# Editing a nanobody against DNA-binding protein HRm

Our target is DNA-binding protein HRm from Methylobacteriaceae, possibly a single domain of it: MTLVELELVLADRLGLDAQETSRVVRGALALVAERLATGEDVKLQGFGRFSASERPARRRKDPRDGRDLDVPARRAAVFRPSRLLRERLNKPEGR

Our starting binder is this nanobody, numbered sequentially along the chain: QVQLVESGGGLVQPGRSLRLSCAASGYTVSSNAMAWYRQAPGKQRELVASITRNGSTLYADSVKGRFTISRDNGKNTVYLQMNSLKPEDTAVYYCNVFLKGYWGQGTQVTVSS

Backbone model:
């Protein structure tokens, strides 16, 4: 499912204007990205928590020839699902 | 039995217009969101234009301002008006009942000098 398809589903299900729905969805995603870029978490109750994690610089071995490699520090986005979401993902299909 | 029949494709010069039609039978086009997809050779199929049950529309960025989706409930038909056509618009265009798995056979649009 692409972003445009998600927006279409939401607008159609909720009986909303599709262009306004798109603006709201993209605005929400942009706000999440902005908060993560400043090092702040975004906690969505019932869904999960987004955070930014810094991965420190480290040295490791090249598996091909065994020489040392420097892996630079980097930032990564991390998502931790809520209990409700984890239970939904592991619930048996079909009732 | 649901059938979607696309028509109106063809070979046109850049800057020209085409109007695609999607005639539905066995399904009411106003009962679900309707979409036009396109697939160019060697590319994945992409959503181009859509219309919700309430008549609001969404477009891919590549076609905004040039393409217009519309629906005629009396004729049970969905249209795609394609203006200012570019070679990049060359593809097979498919009508689709969104997320219901009903597809037409497609109509070829070729934009070439």
């Amino acid at each position: 499912m692409t972003l445009v398809e998600l927006e279409l589903v939401l607008a159609d299900r909720l009986g909303l204007d599709a262009q306004e729905t798109s603006r709201v969805v993209r605005g929400a995603l942009a706000l999440v990205a902005e908060r993560l870029a400043t090092g702040e978490d975004v906690k969505l109750q019932g869904f999960g928590r987004f955070s930014a994690s810094e991965r420190p610089a480290r040295r490791r071995k090249d598996p091909r020839d065994g020489r040392d490699l420097d892996v630079p520090a980097r930032r990564a986005a991390v998502f931790r699902p809520s209990r409700l979401l984890r239970e939904r993902l592991n619930k048996p299909e079909g009732r | 039995q649901v059938q979607l029949v696309e028509s109106g494709g063809g070979l046109v010069q850049p800057g020209r217009s085409l109007r695609l039609s999607c005639a539905a039978s066995g399904y009411t086009v106003s009962s679900n969101a309707m979409a036009w997809y396109r697939q160019a050779p060697g590319k994945q199929r992409e959503l181009v234009a859509s219309i919700t049950r309430n008549g609001s529309t969404l477009y891919a960025d590549s076609v905004k301002g040039r393409f217009t989706i519309s629906r005629d409930n009396g004729k049970n038909t969905v249209y795609l008006q394609m203006n200012s056509l570019k070679p990049e618009d060359t593809a097979v265009y498919y009508c689709n009942v969104f997320l219901k798995g009903y597809w037409g056979q497609g109509t070829q649009v070729t934009v070439s000098s």

Every structure and binding outcome here comes from computation, not measurement.

## S56P

We begin in the binder's CDR2, where S56 rests against target D17 and A18 and hydrogen-bonds to the A18 backbone. The S56P variant should bind far less tightly than the running best, our starting design. The binder has no reliable placement. Proline lacks a hydroxyl and an amide hydrogen, so it may forfeit that bond.

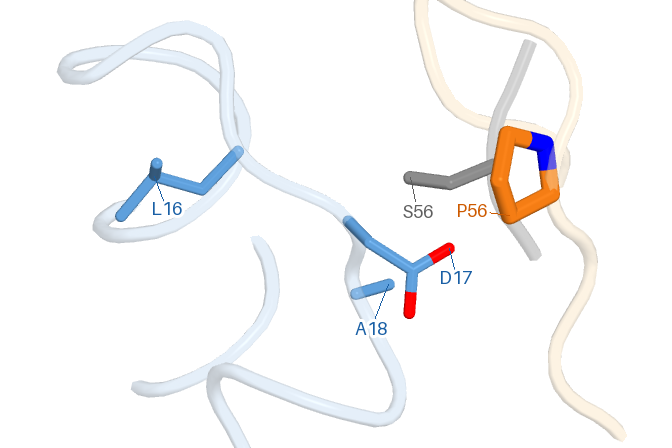
S56P near target L16, D17 and A18, with the old side chain gray, the new one orange and target residues blue. Dashes in these pictures mark polar contacts in a single prediction; some don't hold up in repeat predictions, and the text doesn't count them.

## R53Y

In the same loop, R53 holds target D12 through a salt bridge and hydrogen bonds. After R53Y, predicted binding deteriorates sharply. The pose becomes uncertain, plausibly because neutral tyrosine cannot replace the charge pairing.

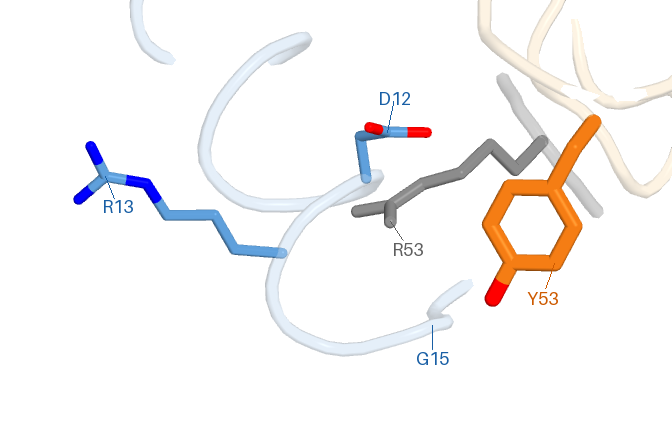
R53Y near target D12, R13 and G15.

## F98W

Over in CDR3, F98 lies against the target helix at E5, L8 and V9. F98W is predicted to reduce affinity greatly. No dependable complex emerges; perhaps the larger ring does not fit where phenylalanine does.

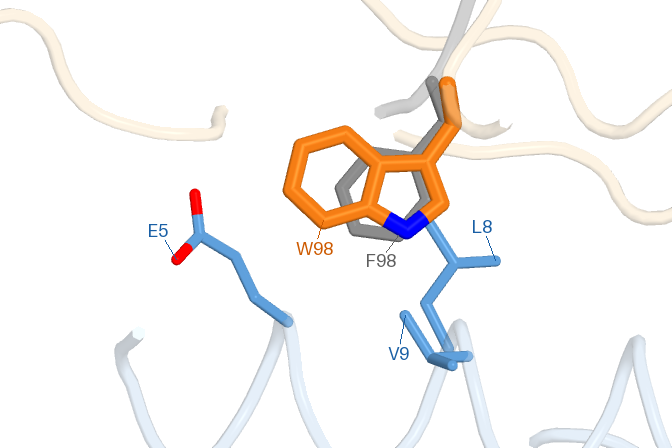
F98W beside target E5, L8 and V9.

## V29I/T52L

Now we have a pair. V29, in CDR1, has no lasting target contact, while T52, in CDR2, touches target D12. The V29I/T52L variant should bind about as well as the running best.

I29 stays off the interface, and L52 reaches target L8, A11, D12 and A18. But binder A33 loses D12 and binder S56 no longer rests on A18, so gains and losses may cancel. We keep the starting design.

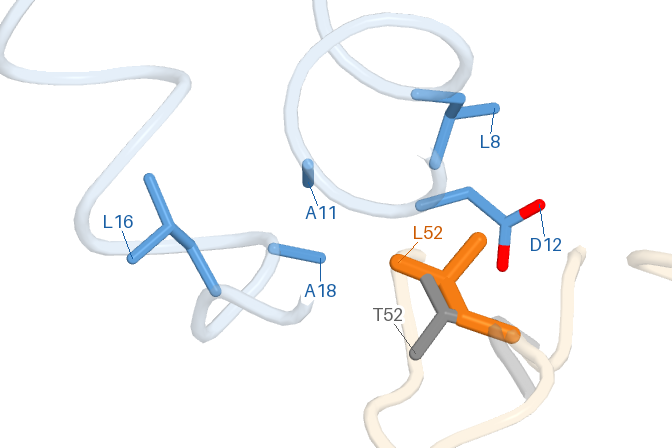
T52L among target L8, A11, D12, L16 and A18.

## S56N

Back to S56 and its hydrogen bond to the target's A18 backbone. After S56N, modelled binding falls steeply, with no trustworthy pose. Asparagine can hydrogen-bond too, so I suspect serine's size and geometry matter.

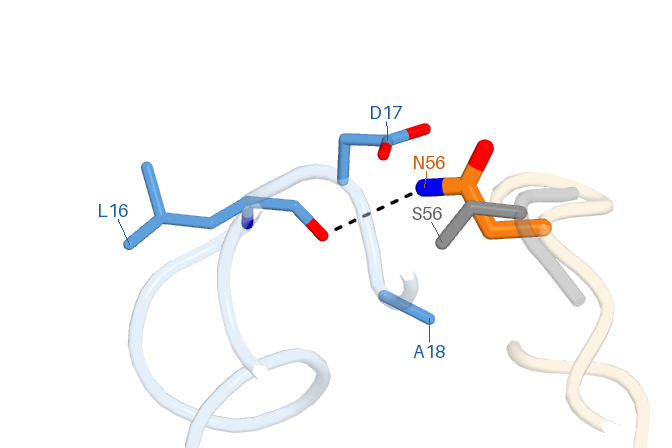
S56N near target L16, D17 and A18.

## S50T

S50, in CDR2, sits against target L8. S50T is predicted to reduce affinity. The binder's position is unresolved, so we can only guess that the added methyl crowds that leucine.

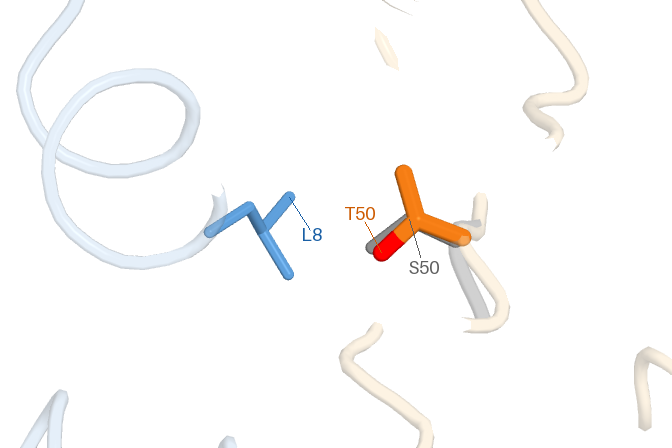
S50T beside target L8.

## A33K/F98S

A33, in CDR1, touches target D12, and F98 covers target E5, L8 and V9. The A33K/F98S variant should bind much less tightly, and it has no settled pose. Lysine may be too long to benefit from the nearby aspartate, and serine gives up hydrophobic surface. Either could be responsible.

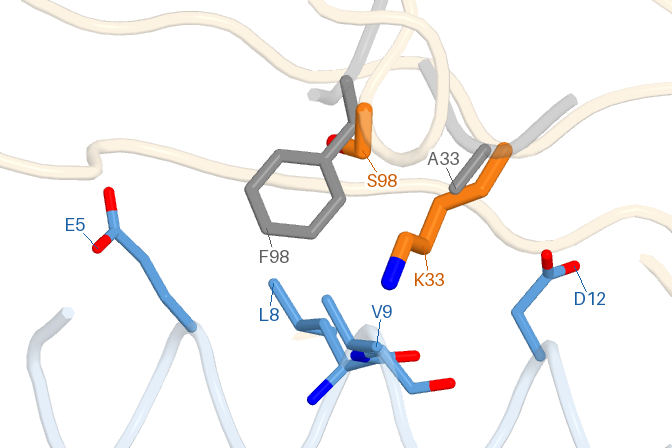
A33K/F98S with target E5, L8, V9 and D12.

## L58E/L99D

L58, in CDR2, contacts target E7, L8 and A18, while L99, in CDR3, only grazes target V9. After L58E/L99D, predicted binding deteriorates badly, and the placement is unreliable. Two new acids would face a helix offering hydrophobic side chains and acids of its own, probably a poor match.

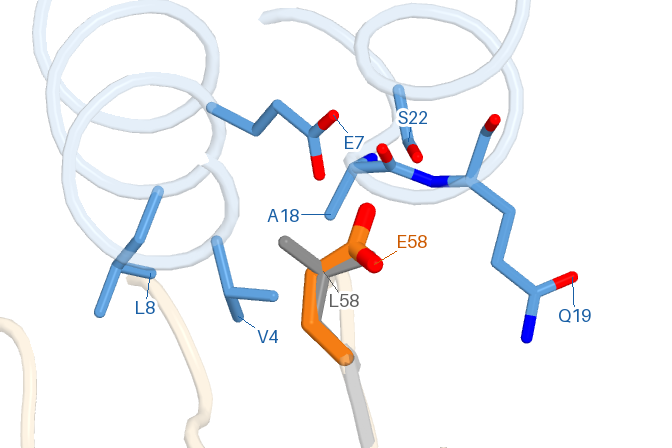
L58E, overlaid on the earlier design's pose, near target V4, E7, L8 and A18.

## N54D/S56G

The binder's N54 and S56 hydrogen-bond to the target's backbone at G15 and A18, respectively. N54D/S56G is predicted to cut affinity severely. Without a credible pose we cannot divide the blame: aspartate lacks asparagine's side-chain donor, and glycine removes the hydroxyl.

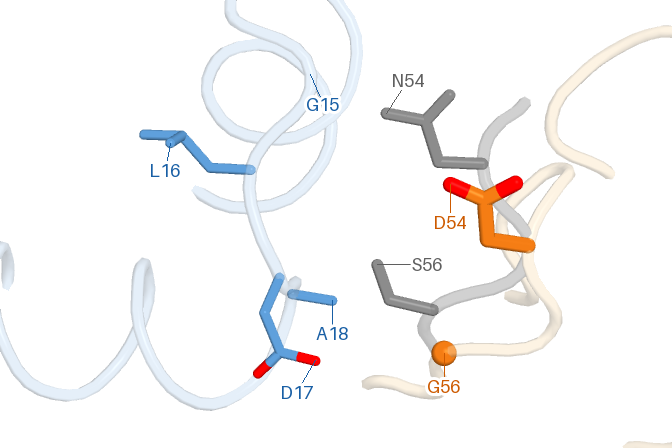
N54D/S56G along target G15, L16, D17 and A18.

## R53N

We return to R53, the salt-bridge partner of target D12. The R53N variant should bind far more weakly than the running best. Its pose is uncertain, as with tyrosine, suggesting that polarity cannot substitute for arginine's charge and reach.

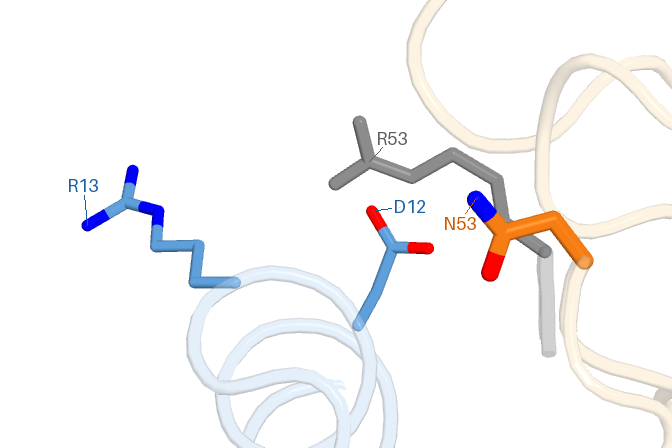
R53N near target D12 and R13.

## V29I/L58W

V29 lies away from the interface, and L58 touches target E7, L8 and A18. After V29I/L58W, predicted binding improves.

W58 lies against target V4 and L8. New hydrogen bonds join binder A33 to target D12, binder S56 to target D17, and binder T57 to target Q19, although binder R53 and N54 lose bonds to the target's backbone. I29 still makes no steady contact, so a broad ring on a hydrophobic patch is the likelier explanation, though it is not tested alone. We carry both edits forward.

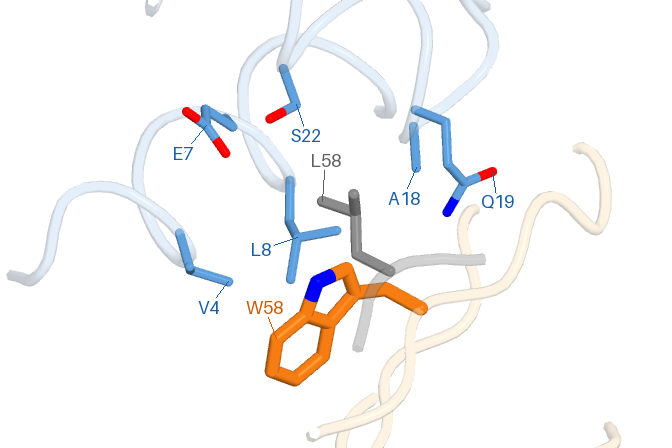
L58W among target V4, E7, L8, A18 and Q19.

## S31T/L99M

S31, in CDR1, has no consistent target contact, and L99 now rests on target V9. S31T/L99M, compared with the new running best, is predicted to enhance affinity.

T31 remains off the interface, while M99 reaches target M1, E5 and V9. Flexible methionine may follow the helix surface better than branched leucine, though we cannot exclude a contribution from T31. Both edits join the running best.

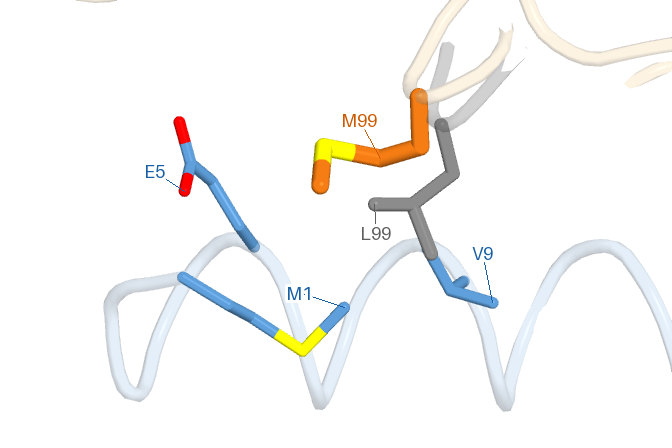
L99M beside target M1, E5 and V9.

## T52F/F98L

At this point T52 touches target A11 and D12, and F98 still covers target E5, L8 and V9. The T52F/F98L variant should bind far less tightly.

F52 adds contacts with target L8 and A18, but L98 loses target E5, and the hydrogen bonds from binder A33 and S56 disappear. The new ring may displace its neighbors, or leucine may cover too little of the helix.

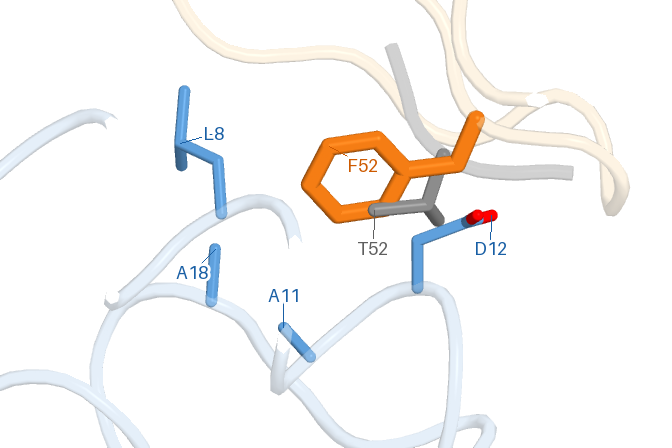
T52F among target L8, A11, D12 and A18.

## A33V/S56R

A33 touches target D12 and bonds to it through its own backbone; S56 hydrogen-bonds to target D17 and A18. After A33V/S56R, computed binding drops sharply, leaving no convincing pose. Arginine might seem a natural partner for D17, but both edits add bulk where space may be tight.

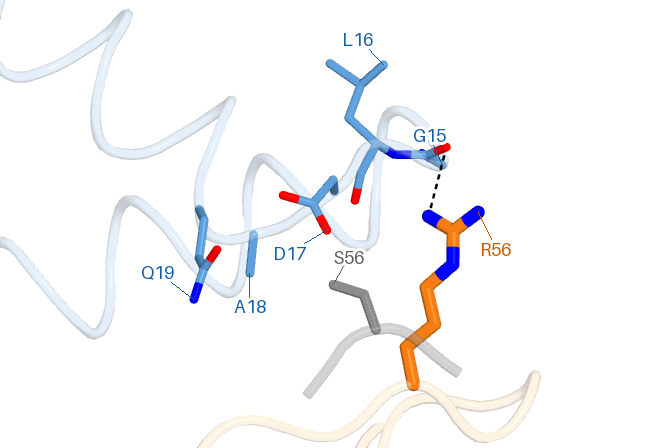
S56R along the target stretch from G15 to Q19.

## A33Q/T52V

A33 and T52 both touch target D12, and T52 also meets target A11. A33Q/T52V is predicted to reduce affinity.

Q33 trades the backbone bond to D12 for a bond to the target's L8 backbone, and V52 loses A11. Those losses may matter, but binder R53 and N54 gain hydrogen bonds, so the contacts do not fully explain the result.

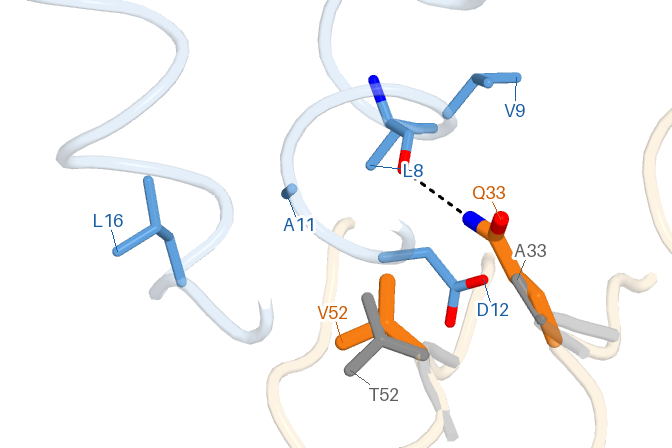
A33Q/T52V with target L8, A11 and D12.

## T52A/R53K

T52 contacts target A11 and D12, while R53 forms its salt bridge with D12. The T52A/R53K variant should bind much more weakly.

A52 only brushes D12. K53 hydrogen-bonds to it but makes no salt bridge, despite its charge. Binder S56 and T57 lose their hydrogen bonds, and binder K100 comes near the like-charged target R13. The pair seems to unseat CDR2.

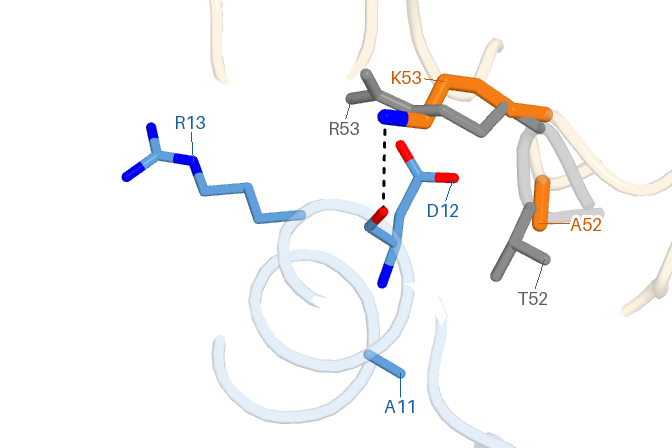
T52A/R53K near target A11, D12 and R13.

## T52L

Here T52, still touching target A11 and D12, changes alone. After T52L, predicted binding improves.

L52 keeps both contacts and adds target L8. Binder R53 regains its bond to the D12 backbone, and binder N54 bonds to the backbone of target G15 and L16. Leucine seems to fill the space without dislodging its neighbors. Remember that V29I/T52L made no clear difference earlier, so the benefit may depend on edits gained since, perhaps L58W. We carry T52L forward.

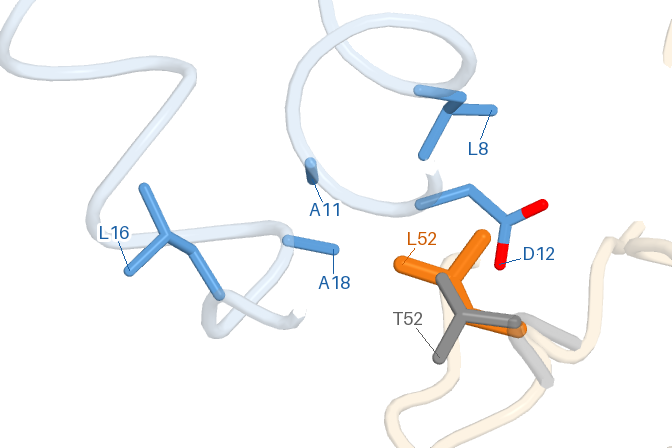
T52L among target L8, A11, D12, L16 and A18.

## A33V/L52Y

A33 holds target D12, and L52 now spans target L8, A11 and D12. A33V/L52Y is predicted to lower affinity greatly. The complex is poorly defined; enlarging two residues that both meet D12 may overcrowd it.

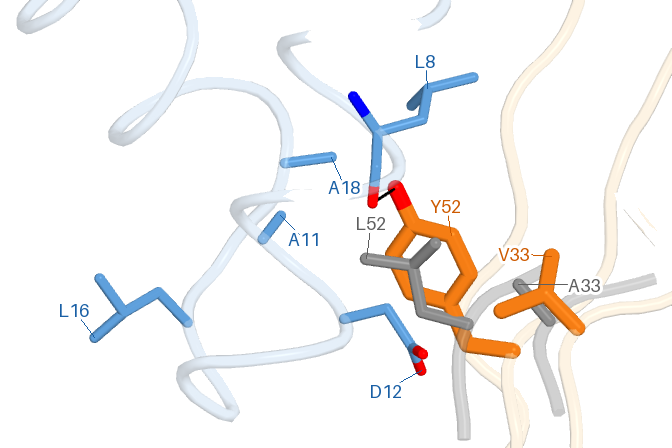
A33V/L52Y with target L8, A11, D12 and A18.

## A33I/F98D

Again we take A33, on target D12, and F98, on target E5, L8 and V9. The A33I/F98D variant should bind less tightly than the running best.

I33 touches L8 and D12 but loses the backbone hydrogen bond, and D98 makes only glancing contact with V9. Binder Y37 and M99 pick up contacts with E5 and L8, respectively, which apparently cannot make up the difference.

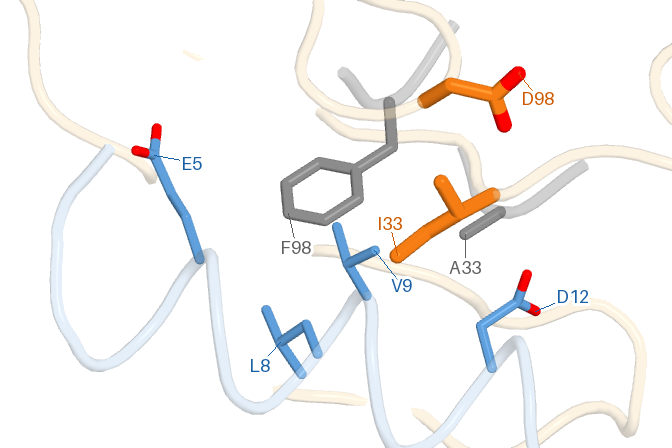
A33I/F98D with target E5, L8, V9 and D12.

## What this target wants

Our best design carries V29I/S31T/T52L/L58W/L99M: QVQLVESGGGLVQPGRSLRLSCAASGYTISTNAMAWYRQAPGKQRELVASILRNGSTWYADSVKGRFTISRDNGKNTVYLQMNSLKPEDTAVYYCNVFMKGYWGQGTQVTVSS

It is predicted to bind far better than the starting design, though its modelled interface is only moderately certain.

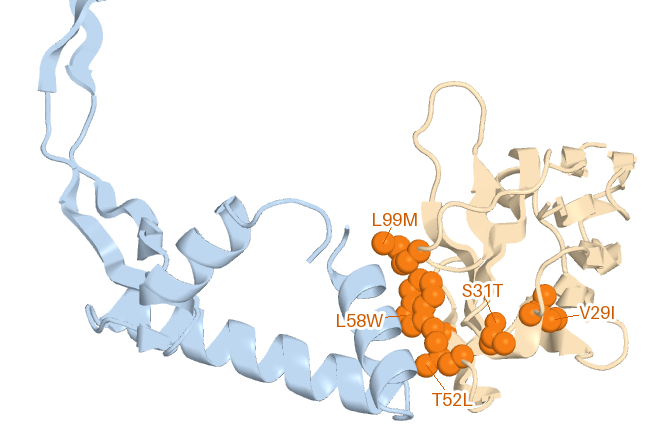
The final complex, with the target pale blue, the binder pale orange and the side chains changed from the start as orange spheres.

So what do the predictions favor? First, hydrophobic cover for the target helix at V4, L8, V9 and A11. The binder supplies it with leucine at 52, tryptophan at 58, phenylalanine at 98 and methionine at 99, while framework Y37 hydrogen-bonds to target E5.

Second, they favor arginine at binder position 53, paired with target D12, and a small alanine at 33, whose backbone bonds to the same aspartate. Third, they favor compact polar residues along the target's G15 to Q19 stretch: binder N54 and S56, supported by a backbone bond from T57. Binder I29 and T31 have no demonstrated role.

The predictions argue against replacing binder S50, R53, S56 or F98, even conservatively. With less certainty, because these edits come in pairs, they also disfavor enlarging position 33, putting an aromatic ring at 52, and placing acids at 58, 98 or 99, facing the target's helix.